A nanobody against a DUF1508 domain-containing protein

The surface this binder covers is a patch of strands and adjoining loops, where hydrophobic side chains and glycines lie among charged, mostly acidic residues. The target is a DUF1508 domain-containing protein from Oceanospirillales, possibly just one domain of it, and the binder is a 115-residue nanobody. All structures and binding changes here are computed predictions, not measurements.

Target: MPFTFEISPAEQGLQHFRLLDGQGNTLILGGEYETKELTESVIQKVRVGSMMSQFIAKCATPDGGMFFVIKDESGTVLAKSELFENEMDFNNTLHKVRESACIAQISYS

Starting binder: QVQLVESGGGLVQAGGSLRLSCAASGFGERILYMAWYRQAPGKEREWVAAIRVKDGSTKYADSVKGRFTISRDNAKNTVYLQMNSLKPEDTAVYYCYVFTFRDYWGQGTQVTVSA

Folding the sequences together gives this model.
């Protein structure tokens, strides 16, 4: 199954998105936005940013977990990946996201 | 509205036990990781323990390994910290932390361990 950006309701009338793999696992978590249209525009920036290494940064949690973020041109974080315990899983997922996010379709739940 | 509320703190003698709770409510986002931090007077906030929601795996700071246990109740959306064999060095304000797209912190609960 293909990768999919899923837009879904958040609290207080807000919308959020996730990037899902073909098995339904969350690869990237987006923020909360006032409208579906704004959420879609952020997804488009994530699609573009996922292809460009300068918009991607590797981060760590204090317990040694790894994640990456995708940023826009101003440096604003648009999405966070899941947490990884090892570098192989981090790199494999980042590679998949960079190859597939740009062509992932949007679904609504 | 997102809220994290810690409870279970208090005064205890060295060697004693306490169980902290952090009740999470109002999350519309998927929670990926929950943790406890602590801050002693005049010191920086330090990480204590974490649990990953995806697979339930846990990690601990070296200073608390074997004495503290983090756990989670999915049905109540609550994370716990069981603290055994407490030492005066464990005296601190303990904060609940939730990792989603945004960082969320609780208000803190005081733990005081007397000699």
């Amino acid at each position: 199954m293909p990768f999919t950006f899923e837009i879904s309701p958040a609290e207080q009338g807000l919308q959020h998105f996730r990037l899902l793999d073909g098995q339904g696992n969350t690869l990237i978590l987006g923020g909360e936005y006032e409208t579906k249209e704004l959420t879609e525009s952020v997804i488009q920036k994530v699609r573009v940013g996922s292809m460009m290494s300068q918009f991607i940064a590797k981060c760590a949690t204090p317990d040694g977990g790894m994640f990456f973020v995708i940023k826009d041109e101003s440096g604003t974080v648009l999405a966070k990946s899941e947490l990884f315990e090892n570098e192989m899983d981090f790199n494999n997922t980042l590679h998949k996201v960079r190859e597939s996010a740009c062509i992932a379709q949007i679904s609504y739940s | 509205q997102v809220q994290l509320v810690e409870s279970g703190g208090g005064l205890v003698q060295a060697g004693g036990s306490l169980r902290l709770s952090c009740a999470a409510s109002g999350f519309g986002e998927r929670i990926l990781y929950m943790a406890w931090y602590r801050q002693a007077p005049g010191k920086e906030r330090e990480w204590v323990a974490a649990i990953r929601v995806k697979d339930g795996s846990t990690k601990y700071a070296d200073s608390v390994k074997g004495r503290f246990t983090i756990s989670r109740d999915n049905a109540k959306n609550t994370v716990y910290l069981q603290m055994n064999s407490l030492k005066p060095e464990d005296t601190a304000v303990y904060y609940c932390y939730v990792f989603t797209f945004r960082d969320y912190w609780g208000q803190g609960t005081q733990v005081t361990v007397s000699a």

Numbering is sequential along each chain. At the start, the binder's CDR3 lies against the target's strands around K80. Y33 in CDR1, R52 in CDR2 and the framework's Y37 and W47 gather around the target's P62 and D63. Each variant is compared with the baseline, the best design so far.

We begin with K54S in CDR2. Judged against the baseline, it confers diminished predicted binding. The lysine only grazes the target's E82, yet the serine variant has no reliable modelled placement. A lost attraction to the acidic surface is conceivable, but so slight a contact does not explain the result. K54 stays.

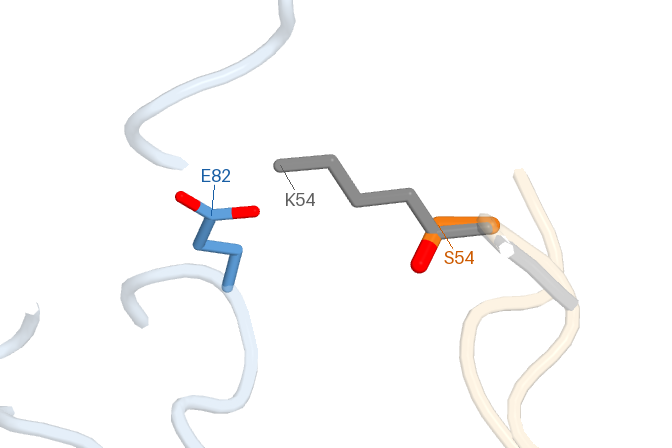
Binder substitution K54S near target E82, with the old side chain gray, the new one orange and target residues blue. In every panel, a dashed line is a polar contact in that particular model; some don't hold up in repeat predictions, and the text doesn't count them.

Next is F101Q in CDR3. Of the baseline and this variant, the better predicted binder is the baseline. The phenylalanine rests on the target's L29, G30, G31, V77, L78 and A79, while its backbone hydrogen-bonds to K80. With glutamine, the complex cannot be placed with confidence. Glycines leave room for a flat ring to approach the backbone, and a flexible polar side chain probably covers this patch poorly.

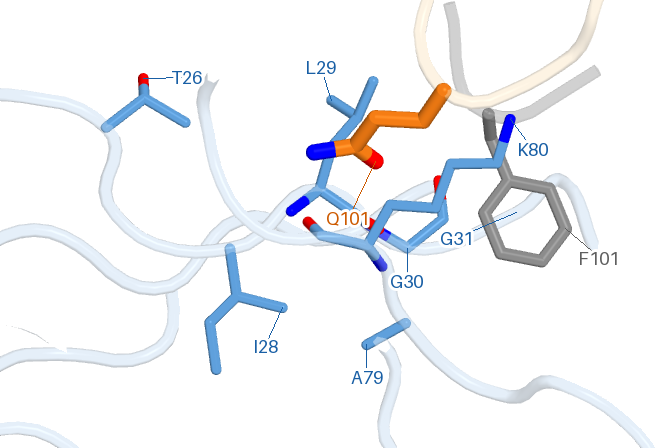
Binder substitution F101Q among target L29, G30, G31, A79 and K80.

If E29N is made in CDR1, the binder is predicted to bind better. The glutamate has no consistent partner, whereas the asparagine packs against the target's R18. The binder's L32 also reaches target T26, and its K54 reaches target N25. Shedding a negative charge near a largely acidic surface may be what helps. This variant becomes the baseline.

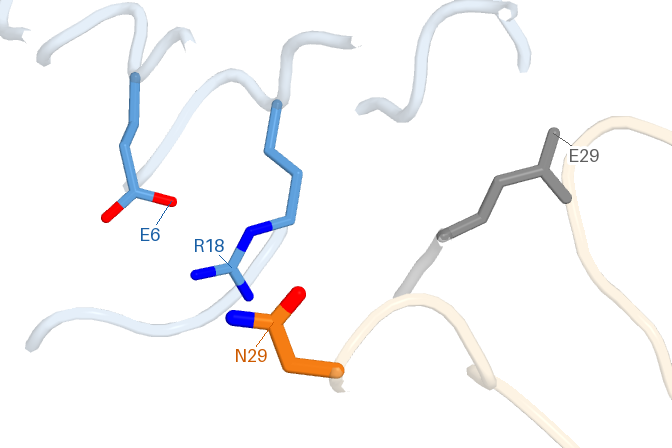
Binder substitution E29N with target E6 and R18.

The combination of N29G and Y33D in CDR1 with R52G in CDR2 is likely to be highly detrimental to predicted binding. In the baseline, N29 meets target R18, Y33 hydrogen-bonds to D63 and packs on D63 and L83, and R52 brushes L83, F84 and E85. The variant yields no trustworthy arrangement. Placing a carboxylate near D63 while deleting a positive charge looks unfavorable, though no single substitution can be blamed. The baseline stands.

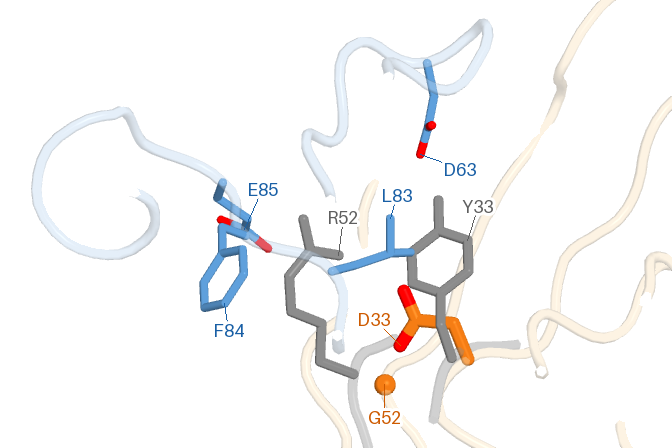
Binder substitutions Y33D and R52G with target D63, L83, F84 and E85.

Now take G28A, K59H and R102Y, one in each CDR. There is reason to expect that together they make binding stronger. A28 packs against target A10, where glycine had no regular contact. K59 only skimmed the loop at D63, but H59 rests on D63 and hydrogen-bonds to E85. Y102, replacing an unengaged arginine, lies on G31 and E32 and hydrogen-bonds to the E32 backbone.

Elsewhere, the binder's R52 gains a salt bridge to D63, and its Y33 and W47 pack on T61 and P62 respectively. The contacts with target R18 and T26 lapse, as does Y33's hydrogen bond. The new rings plausibly extend the interface, but the credit belongs to the group, and all three substitutions carry forward.

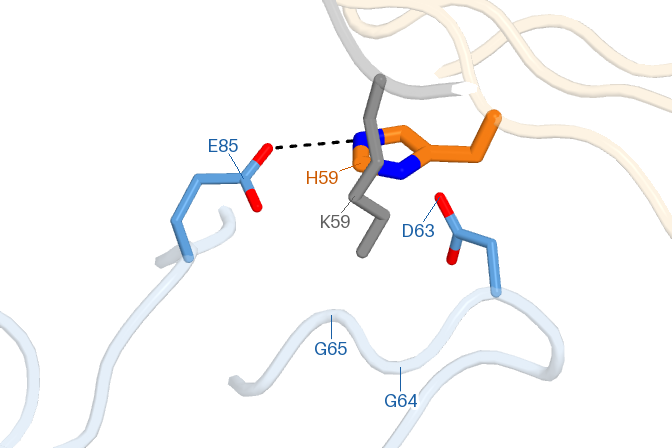
Binder substitution K59H with target D63, G64, G65 and E85.

K54S returns on this baseline, and at a quick pass it seems neutral for predicted binding. Serine, like lysine, lightly touches target E82, and it also grazes L83. The binder's Y33 and R52 gain hydrogen bonds to D63, while R52 loses its L83 packing and its E85 salt bridge. Since this same substitution fared worse earlier, its effect apparently depends on the rest of the binder. K54 is retained.

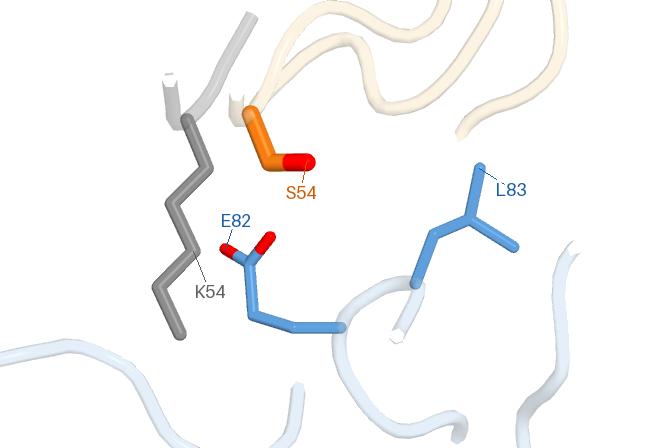
Binder substitution K54S with target E82 and L83.

Judged against the baseline, R30K in CDR1 with Y102M in CDR3 confers diminished predicted binding. Position 30 changes little: arginine brushes target H16 and L29, and lysine only L29. Methionine, however, gives up the tyrosine's packing and hydrogen bond at G31 and E32, and merely grazes K80. That loss is the likelier cause, although it is not isolated. Gains by the binder's N29, Y33 and F101 do not compensate, and the pair is dropped.

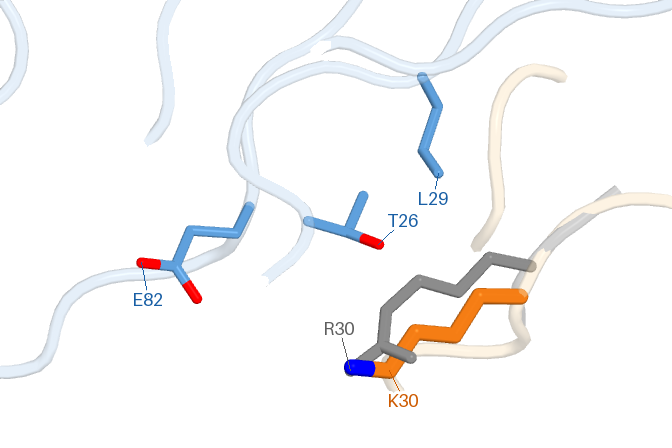
Binder substitution R30K with target T26, L29 and E82.

Consider F99W in CDR3. Of the baseline and this variant, the baseline is expected to bind better. Both side chains pack against the target's F67, K80 and L83, so the contacts offer no explanation. The larger indole may be awkward to accommodate here.

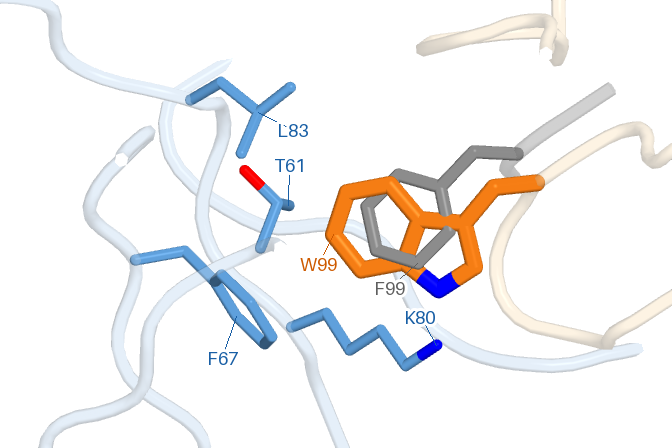
Binder substitution F99W with target T61, F67, K80 and L83.

If G26H and N29K are made in CDR1, the binder is predicted to bind about equally well. H26 packs against target E11, which glycine scarcely reached, and K29 loses the asparagine's faint contact with H16. The binder's R52 adds a hydrogen bond to the D63 backbone. Asparagine thus seems inessential at 29, consistent with the earlier gain coming from removal of glutamate. The baseline is unchanged.

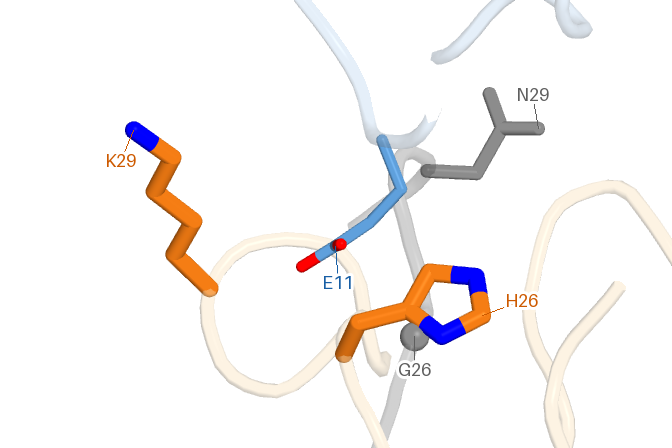
Binder substitutions N29K and G26H with target E11.

R30F together with Y102S is likely to be detrimental to modelled binding. F30 packs against target L29 more fully than arginine did, and the binder gains a Y33 hydrogen bond to D63 and a K54 salt bridge to E82. But S102 has no lasting contact with the target. Both pairs that remove Y102 fare worse, which suggests that its ring matters, though both also replace R30. Neither substitution is kept.

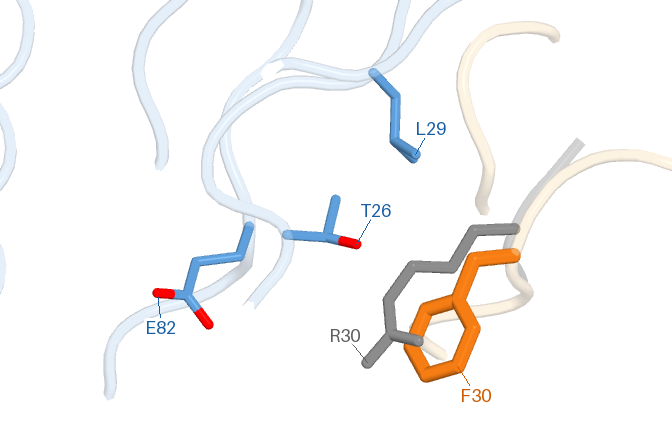
Binder substitution R30F with target T26, L29 and E82.

Next come L32I in CDR1 and D55G in CDR2. There is reason to expect that the pair makes binding stronger. Isoleucine keeps the contact with target L29 and trades E82 for L83, a more natural partner for a hydrocarbon side chain. D55 sits near the target's like-charged E85, and glycine removes that presumed repulsion without making a contact of its own. The binder's R52 also gains a hydrogen bond to the D63 backbone. Either substitution could be responsible, and both enter the baseline.

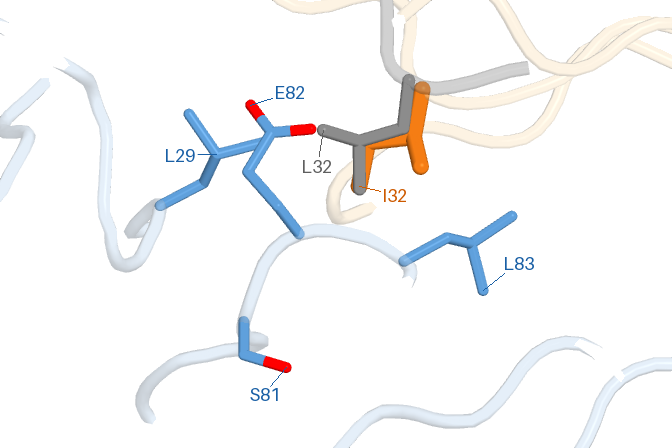
Binder substitution L32I with target L29, S81, E82 and L83.

At a quick pass, F99L seems to help predicted binding. Phenylalanine packs against target F67 and K80, whereas leucine touches them only lightly. Meanwhile the binder's R30 settles against E82, and I32 leaves L29. Less contact at 99 does not itself explain a gain. With tryptophan worse and leucine better, we may infer that reduced bulk lets the rest of the interface seat more comfortably. L99 is carried forward.

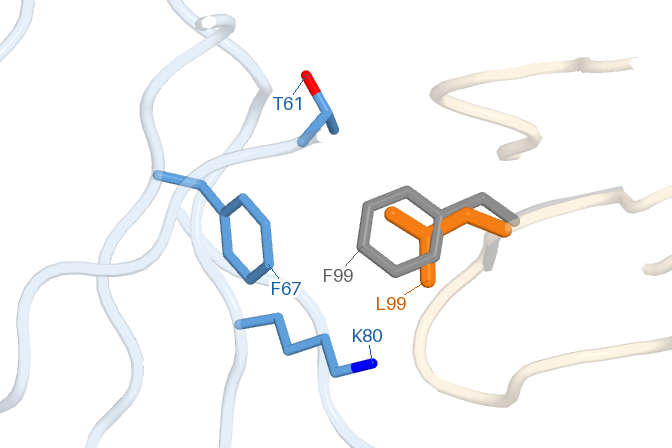
Binder substitution F99L with target T61, F67 and K80.

Judged against the baseline, F101Y confers essentially no change in predicted binding. Tyrosine preserves the packing on target G30, G31, V77, L78 and A79 and the backbone hydrogen bond to K80. It adds contact with L29 and a hydrogen bond to the V77 backbone. Set beside the glutamine variant, this suggests that the ring does the work. The extra bond may only repay the cost of taking a hydroxyl out of water. F101 remains.

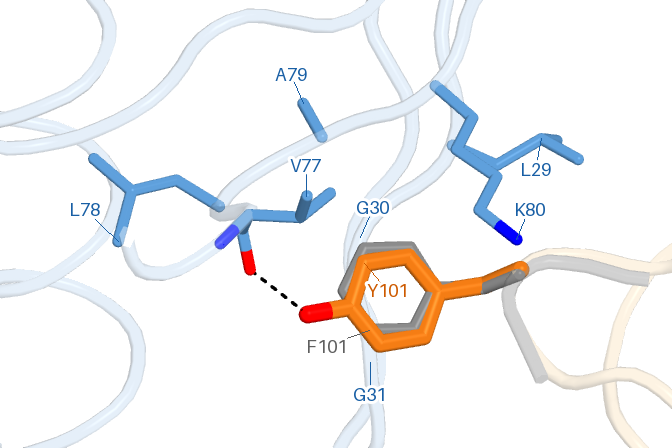
Binder substitution F101Y with target L29, G30, G31, V77, L78, A79 and K80.

Now consider A50H in CDR2. Of the baseline and this variant, the baseline is by far the better predicted binder. Alanine just reaches target D63, while histidine packs against it and hydrogen-bonds to it. The binder's I32, R52 and H59 gain contacts too. However, its Y33 loses both packing and hydrogen bonding with D63, and its R30 leaves E82. The histidine probably crowds Y33 away from D63, so that a new bond comes at the expense of a better arrangement.

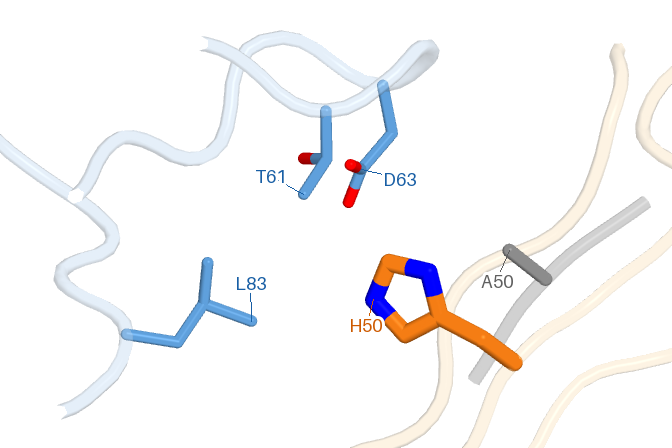
Binder substitution A50H with target T61, D63 and L83.

If R52I, F101S and Y102R are made together, the binder is predicted to bind far worse. In the baseline, R52 forms salt bridges with target D63 and E85, F101 covers the patch around G30 and A79, and Y102 lies along G31 and E32. The variant has no dependable modelled position. Isoleucine cannot pair with acids and both CDR3 rings are gone, so both sides of the interface probably suffer, in shares we cannot separate. The baseline holds.

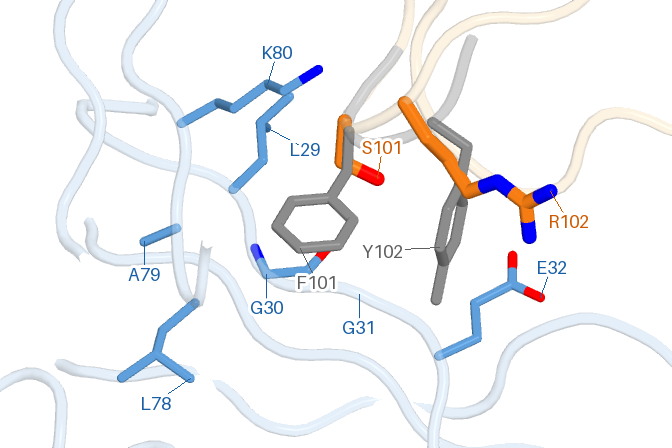
Binder substitutions F101S and Y102R with target L29, G30, G31, E32, A79 and K80.

A28R in CDR1 is likely to be neutral for predicted binding. Alanine at this stage only brushes target E32, while arginine packs against A10 and E11 without forming a salt bridge. As with H26, added contact near E11 brings no evident benefit, perhaps because this edge is exposed to water. A28 stays.

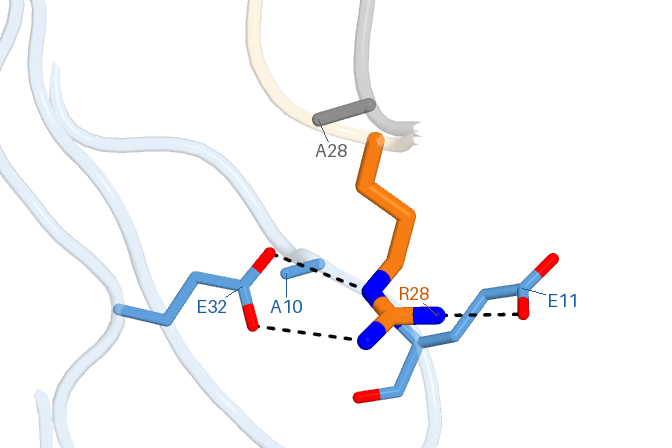
Binder substitution A28R with target A10, E11 and E32.

The best design overall is the F99L variant, which carries G28A, E29N, L32I, D55G, K59H, F99L and R102Y. It is predicted to bind far better than the starting nanobody, and its interface is modelled with confidence.

Final binder: QVQLVESGGGLVQAGGSLRLSCAASGFANRIIYMAWYRQAPGKEREWVAAIRVKGGSTHYADSVKGRFTISRDNAKNTVYLQMNSLKPEDTAVYYCYVLTFYDYWGQGTQVTVSA

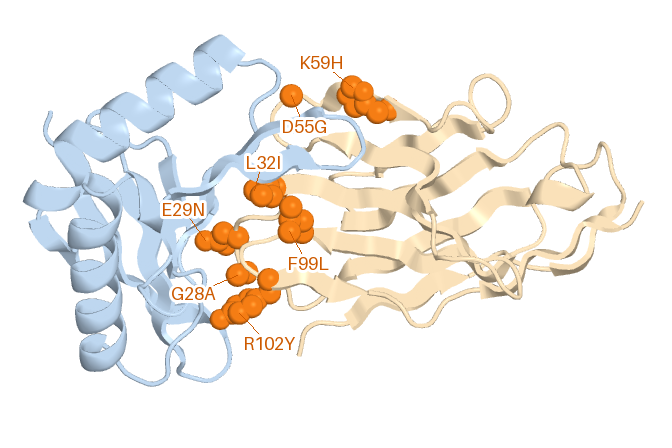
The final complex, with the target pale blue, the binder pale orange and side chains that differ from the start as orange spheres.

For this target, the predictions favor an aromatic ring at binder position 101, phenylalanine or tyrosine, over the target's G30, G31 and V77 to A79. Beside it, Y102 lies on G31 and E32, and D103 forms a salt bridge with K80. At the target's acidic D63 and E85, the favored design offers the positive charge of R52 and hydrogen bonds from Y33 and S57, with packing from W47 and H59. Its R30 pairs with target E82. Support for several of these positions comes only from grouped substitutions or modelled contacts.

The predictions also favor leucine over larger rings at binder position 99, and a small side chain at 50. They argue against glutamate at 29 and, less directly, against acids at 33 and 55 or the loss of R52 or Y102. Above all, they favor keeping the ring at 101 and leaving room for Y33 beside the target's D63.